# Reshaping a nanobody against a DUF2442 domain-containing protein

The target, a DUF2442 domain-containing protein from Desulfosporosinus: MIPPKVKEVVATNDYSLIVTFDNAVIKQYNMQNMIQHPRFLSLKNKALFMTVKVEMGGYGVSWDSEIDLSENELWTQGIEM

The starting nanobody: QVQLQESGGGLVQPGGSLRLSCAASGRVFSIVNMGWFRQAPGKGREFVASISGRSGSTDYTDSVKGRFTISRDNAKNTMYLQMNNLKPEDTATYYCARGGITKLTRRPEEYDHWGQGTQVTVSS

This is the structural model for those sequences.
């Protein structure tokens, strides 16, 4: 099955993403452990973390530092709210 | 499943007041933007008011500013519309609707869940 596209994203102060998908589902994706990983360390800067945007076409989300997460990652690993 | 249920409609004289409620199911209420729309016979759905889940910011159509107040109680998963100084042109079916999580919008196609509606009739 093809994962739904990302519609909107909001970063929270406790290092989660709230993600809406084009099928009207909302999921929470926890990044607390991922920001310890070398590839995501810059996101410990909360101002940078809060800049997250939906990528064109809804295929994922990204930050200004070229760090991203795919829609498939957000869909499969996110927790439905 | 998200379910929305309006209540509080009725018949009222011009100048009167009503308070509409929209009870929402689910755990996302405090995050999502919510809105009130209305539809008079023979017309499309018209934006009335919206309220942000994250900020509590509000938006109102011009014809209701100063008369209507939208609010929300996240502990009760309920949105309200306080309608004062009601006029015959406010007669309509009122619907609550669930929107997105970022920007407020007046466009009904950007709302993904709708209640069944509650009738408000303002007449002498």

The site spans several target strands and the C-terminal loop. In the nanobody's CDR1, Val28 lies against target Ile26 and Met81, with Ile31 also meeting that methionine. Arg54 of CDR2 rests on target Val10. In CDR3, Ile101 covers target Val10, Ile18 and Thr20 and, like Thr102, hydrogen-bonds to target Glu8, while Arg98 and Asp112 meet target Ala24.

Numbering is sequential along each chain, not by an antibody scheme, and all substitutions are in the nanobody. Every structure and outcome here is a computational prediction, with no assay behind it.

## p.Val28Trp and p.Gly100Ser

Computed binding goes up, and this candidate becomes the working design. Trp28 offers a broader face to target Ile26 and Met81, and Ser100 hydrogen-bonds to target Glu8, although Thr102 loses its backbone bond there. Either substitution could account for the gain.

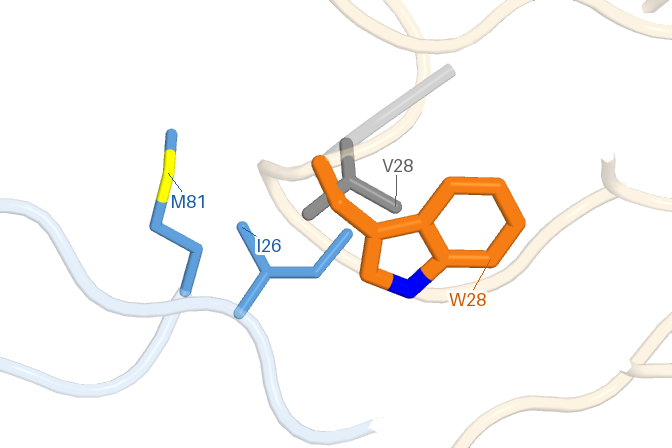
The p.Val28Trp substitution beside target Ile26 and Met81, with the old side chain gray, the new one orange and target residues blue. The close-ups each come from a single predicted structure, whose polar contacts are dashed; some don't hold up in repeat predictions, and the text doesn't count them.

## p.Arg27Phe, p.Val32Trp, p.Arg54Phe and p.Arg98Val

These four are predicted to weaken binding sharply. No reliable pose emerges, so removing the Arg98 hydrogen bond to the backbone of target Ala24 is only one possible cause.

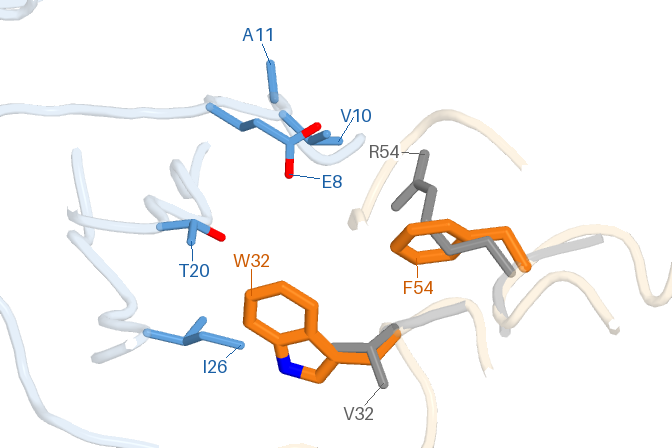
Overlay of p.Arg54Phe and p.Val32Trp on the earlier pose, near target Val10, Ala11 and Ile26.

## p.Ile31Val

Trimming this side chain is predicted to be helpful, and Val31 is carried forward. It touches target Ile18 and Met81 just as isoleucine does in the preceding working design, while Ser100 loses its bond to target Glu8. The contacts do not explain the improvement.

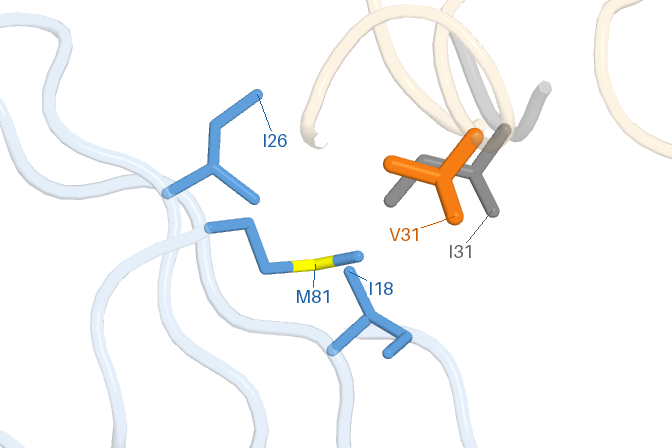
The p.Ile31Val substitution among target Ile18, Ile26 and Met81.

## p.Val31Phe, p.Arg98Val, p.Ile101Leu and p.Asp112Tyr

Here computed binding goes down. Phe31 reaches target Thr12, Leu101 adds target Thr20 and Tyr112 meets target Lys7, with new hydrogen bonds elsewhere. Val98, however, lets go of target Ala24, which may outweigh those additions.

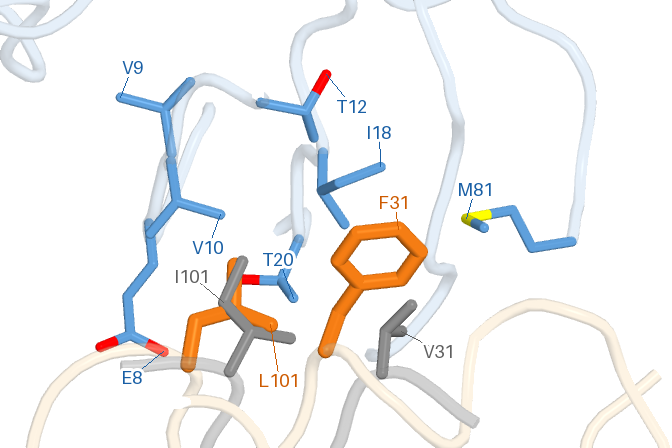
View of p.Ile101Leu and p.Val31Phe with target Thr12, Ile18 and Thr20.

## p.Gly26Lys and p.Val31Tyr

The pair is predicted to be harmless but no real improvement, so the working design stands. Lys26 gains contact with target Met81, and Tyr31 keeps valine's partners, target Ile18 and Met81. There is apparently room for a ring here.

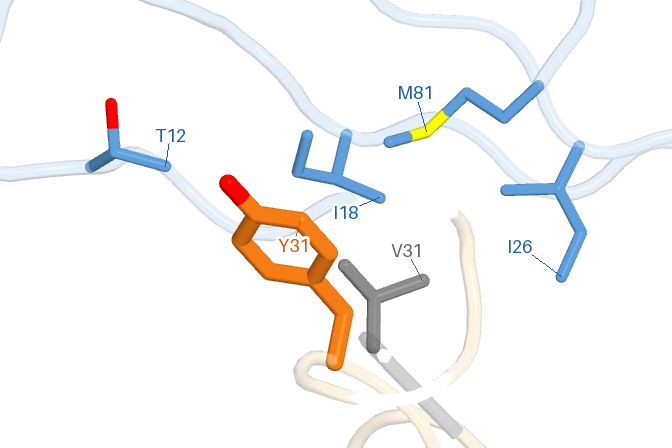
The p.Val31Tyr substitution beside target Ile18 and Met81.

## p.Ser30Ala, p.Val31Thr, p.Arg98Asn and p.Ile101Ala

This candidate's computed binding goes down steeply, and its placement is uncertain. Alanine probably cannot cover target Val9, Val10 and Ile18 as Ile101 does, though the other substitutions may share the blame.

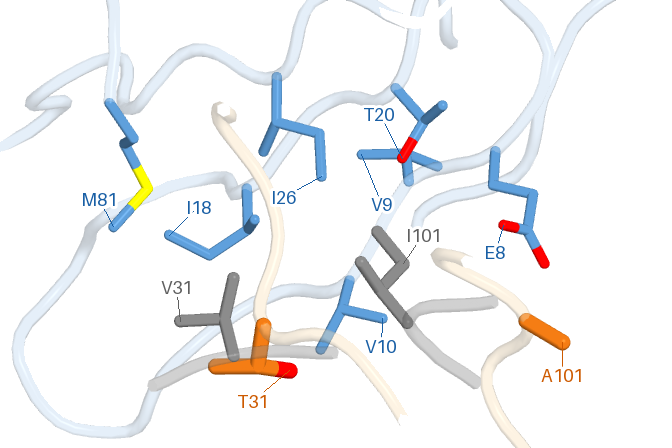
Overlay of p.Ile101Ala and p.Val31Thr on the earlier pose, near target Val10, Ile18 and Met81.

## p.Trp28Tyr, p.Val31Trp, p.Arg98Ile and p.His113Tyr

Together these are predicted to be very harmful, leaving no convincing complex. They alter the CDR1 packing around target Met81 and remove the arginine that bonds to target Ala24, and the effects cannot be separated.

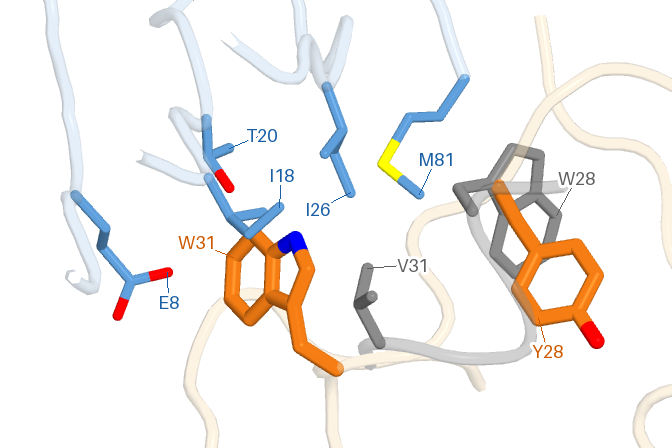
Overlay of p.Val31Trp and p.Trp28Tyr on the earlier pose, near target Ile18, Ile26 and Met81.

## p.Ser30Thr, p.Ser100Arg, p.Thr102His and p.His113Tyr

The combination is predicted to weaken binding greatly. An arginine near target Glu8 looks attractive by charge, but its bulk, or losing the Thr102 hydroxyl, may disrupt the hydrogen bonding there. No dependable pose is available to check.

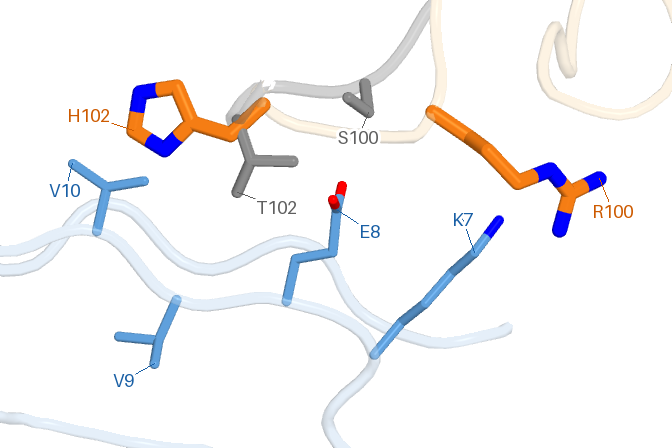
Overlay of p.Thr102His and p.Ser100Arg on the earlier pose, near target Lys7 and Glu8.

## p.Trp28Gln

With this substitution alone, computed binding goes down sharply and the pose becomes unreliable. A flexible, polar glutamine is presumably a poor replacement for an indole lying on hydrophobic target Ile26 and Met81.

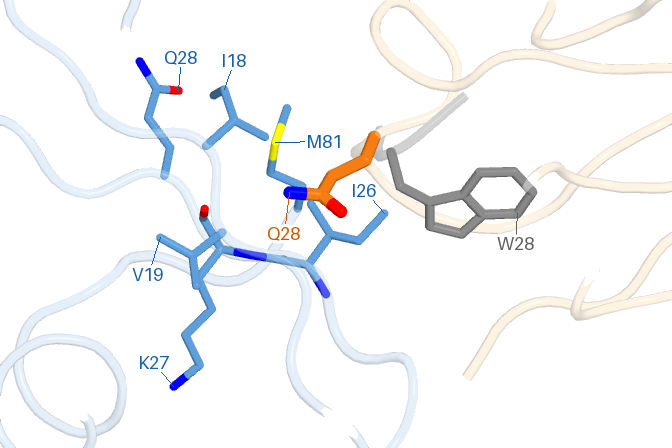
Overlay of p.Trp28Gln on the earlier pose, near target Ile26 and Met81.

## p.Gly26Lys, p.Val31Tyr, p.Ser100Gly and p.Ile101Leu

These four are predicted to strengthen binding, and all enter the working design. Lys26 and Tyr31 both touch target Met81. Leu101 keeps isoleucine's contacts and adds target Thr20, while Thr102 recovers its backbone bond to target Glu8. Since the two CDR1 substitutions make little difference by themselves, the gain probably involves Gly100, Leu101 or both.

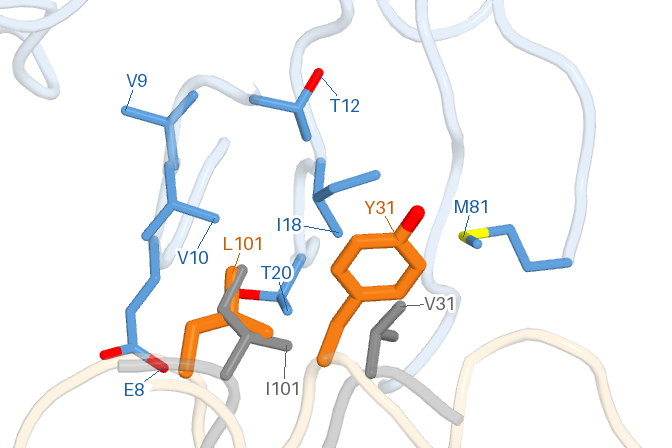
View of p.Ile101Leu and p.Val31Tyr with target Glu8, Ile18, Thr20 and Met81.

## p.Arg98His, p.Leu101Val, p.Thr102Asn and p.Asp112Asn

Computed binding goes far down, with no trustworthy pose. The CDR3 side chains facing target Glu8, Ile18 and Ala24 all change at once, so no single cause stands out.

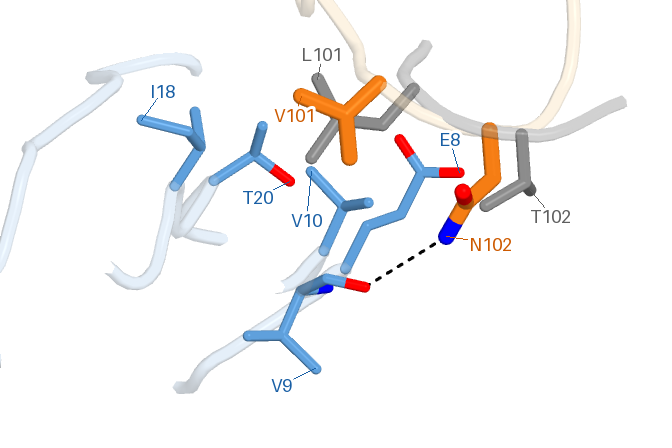
View of p.Leu101Val and p.Thr102Asn with target Glu8, Val10 and Ile18.

## p.Arg27Leu, p.Tyr31Trp, p.Gly100Pro and p.Asp112Asn

This set is predicted to be strongly harmful. Leu27 cannot make arginine's hydrogen bond to target Gln28, and Trp31 trades target Met81 for Thr12. Asn112 only grazes target Ala24, and Leu101 loses target Val9. These losses plausibly add up.

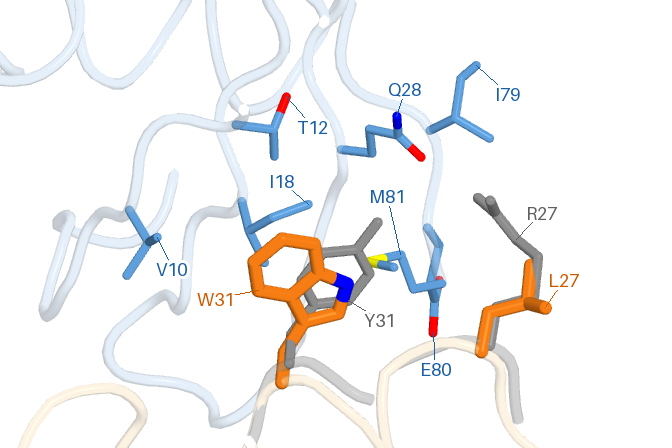
View of p.Tyr31Trp and p.Arg27Leu with target Thr12, Gln28 and Met81.

## p.Arg27Trp and p.Tyr31Arg

The two are predicted to weaken binding severely, and the nanobody cannot be placed with confidence. Likely costs are losing the bond to target Gln28 and bringing a charge against nonpolar target Ile18 and Met81.

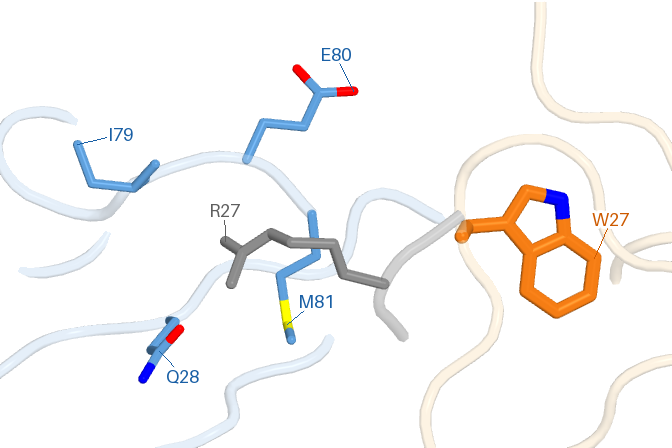
Overlay of p.Arg27Trp on the earlier pose, near target Gln28 and Met81.

## p.Leu101Thr

With threonine here, computed binding goes down. Thr101 keeps the backbone bond to target Glu8 and adds a side-chain bond, but gives up leucine's packing on target Glu8, Val9, Val10, Ile18 and Thr20. Covering this largely hydrophobic patch seems worth more than the extra polar contact.

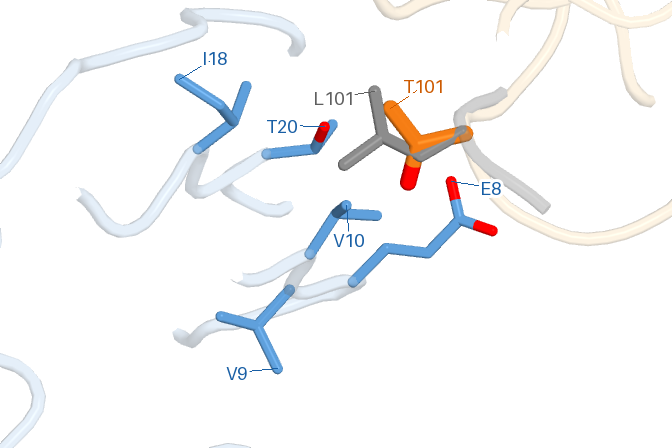
The p.Leu101Thr substitution beside target Glu8, Val10 and Ile18.

## p.Arg98Tyr and p.Leu101His

This pair is predicted to be very harmful and yields no credible pose. Histidine may be too polar for the patch that Leu101 covers, and tyrosine may not reproduce arginine's bond to target Ala24.

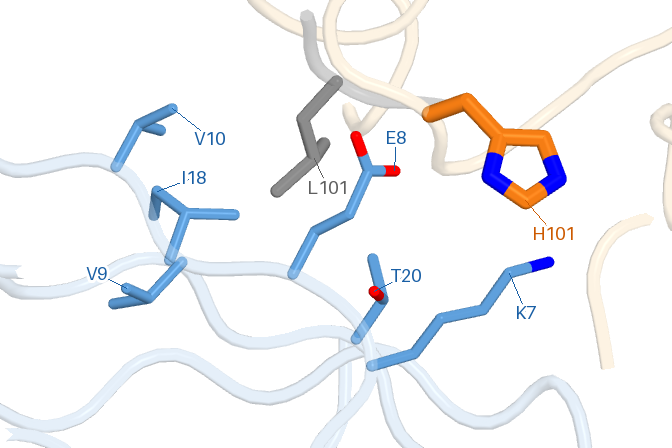
Overlay of p.Leu101His on the earlier pose, near target Val10, Ile18 and Thr20.

## p.Arg27Thr, p.Val32Leu, p.Leu101Ile and p.Thr102Glu

Computed binding goes down a long way, and the nanobody shifts. Ile101 retains leucine's contacts, but Thr27 disengages and Glu102 keeps only the backbone bond to target Glu8, whose charge may repel it. Leu32 meets target Ile26 as Trp28 leaves it, Tyr31 slides from target Met81 toward Thr12 and Asn13, and Arg98 loses its bond to target Ala24.

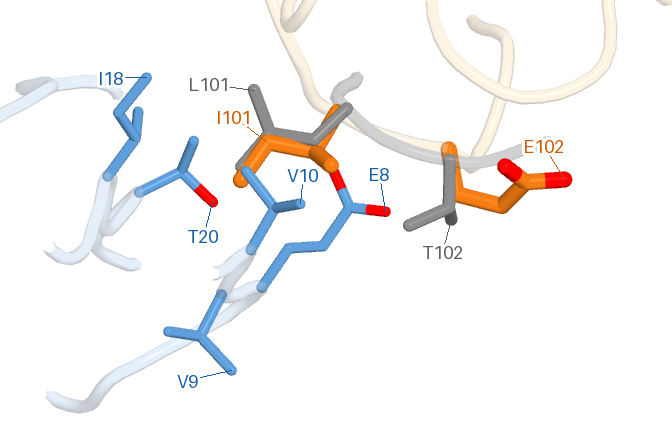
View of p.Leu101Ile and p.Thr102Glu with target Glu8, Val10 and Ile18.

## p.Thr102Ser and p.Asp112Lys

These substitutions are predicted to weaken binding. Ser102 preserves the hydrogen bonds to target Glu8, so suspicion falls on Lys112, which still touches target Ala24 but puts a positive charge near target Lys7. A new salt bridge from nanobody Glu110 to target Lys7 apparently does not compensate.

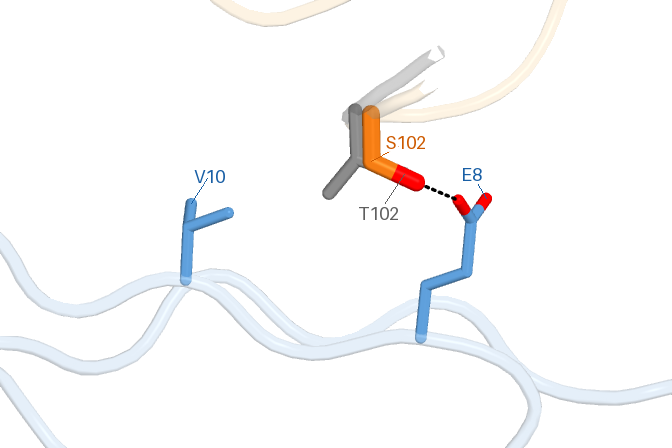
The p.Thr102Ser substitution beside target Glu8 and Val10.

## p.Tyr31Leu and p.Arg54Leu

With both leucines, computed binding goes down sharply. Leu31 still meets target Ile18 and Met81, but Leu54 hardly reaches target Val10. The damage may be partly indirect, since Arg27 loses its bond to target Gln28, Leu101 its contact with target Val9, and Thr102 its backbone bond to target Glu8.

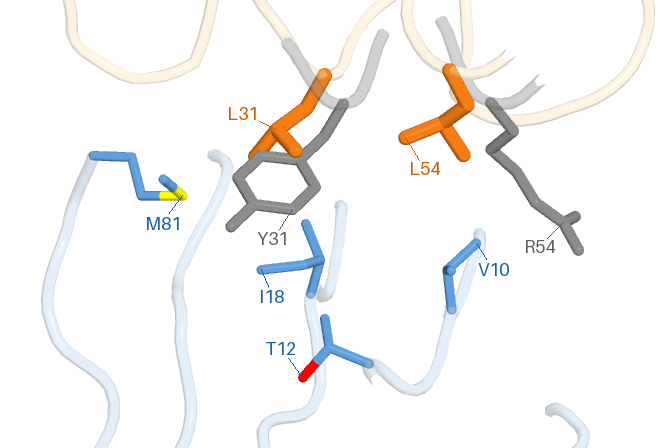
View of p.Tyr31Leu and p.Arg54Leu with target Val10, Ile18 and Met81.

## p.Leu101Arg

Arginine here is predicted to be highly harmful, and no reliable complex results. Burying a long, charged side chain against target Val9, Val10 and Ile18 in place of leucine is probably too costly.

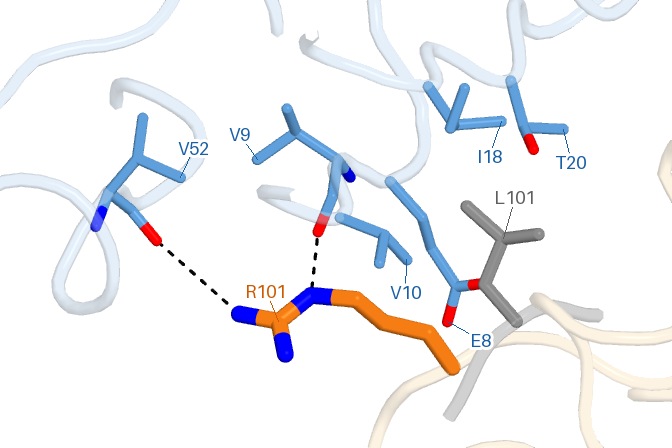
Overlay of p.Leu101Arg on the earlier pose, near target Val9, Val10 and Ile18.

## What this target wants from a binder

The best design carries p.Gly26Lys, p.Val28Trp, p.Ile31Tyr and p.Ile101Leu, with position 100 back at glycine. Its computed binding is far stronger than that of the starting nanobody, although confidence in the modelled interface is only moderate.

Its sequence: QVQLQESGGGLVQPGGSLRLSCAASKRWFSYVNMGWFRQAPGKGREFVASISGRSGSTDYTDSVKGRFTISRDNAKNTMYLQMNNLKPEDTATYYCARGGLTKLTRRPEEYDHWGQGTQVTVSS

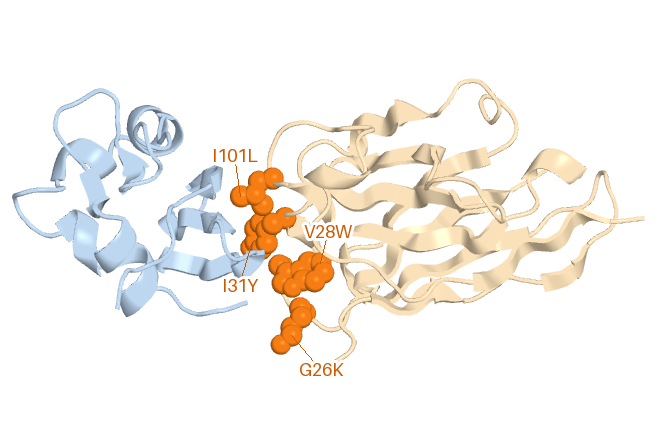
The whole final complex, with the target pale blue, the nanobody pale orange and side chains that differ from the start as orange spheres.

The predictions favor two hydrophobic anchors on the nanobody: tryptophan at 28, against target Ile26 and Met81, and leucine or isoleucine at 101, over target Val9, Val10, Ile18 and Thr20. Single polar or charged replacements at these positions lower computed binding. Nanobody position 31, facing target Ile18 and Met81, accepts valine or tyrosine, with valine preferred to isoleucine. Lys26 appears tolerated, with no demonstrated benefit of its own.

Around the anchors, the predictions favor keeping the hydrogen bonds from Arg27 to target Gln28, Arg98 to the backbone of target Ala24, and Thr102 to target Glu8, along with Arg54 on target Val10 and Asp112 on target Ala24. Every candidate replacing one of these fares worse, though none tests them singly.

The clearest thing to avoid is trading anchor packing for polarity, even when a hydrogen bond comes with it. More tentatively, the predictions also argue against a negative charge beside target Glu8 or a positive one beside target Lys7.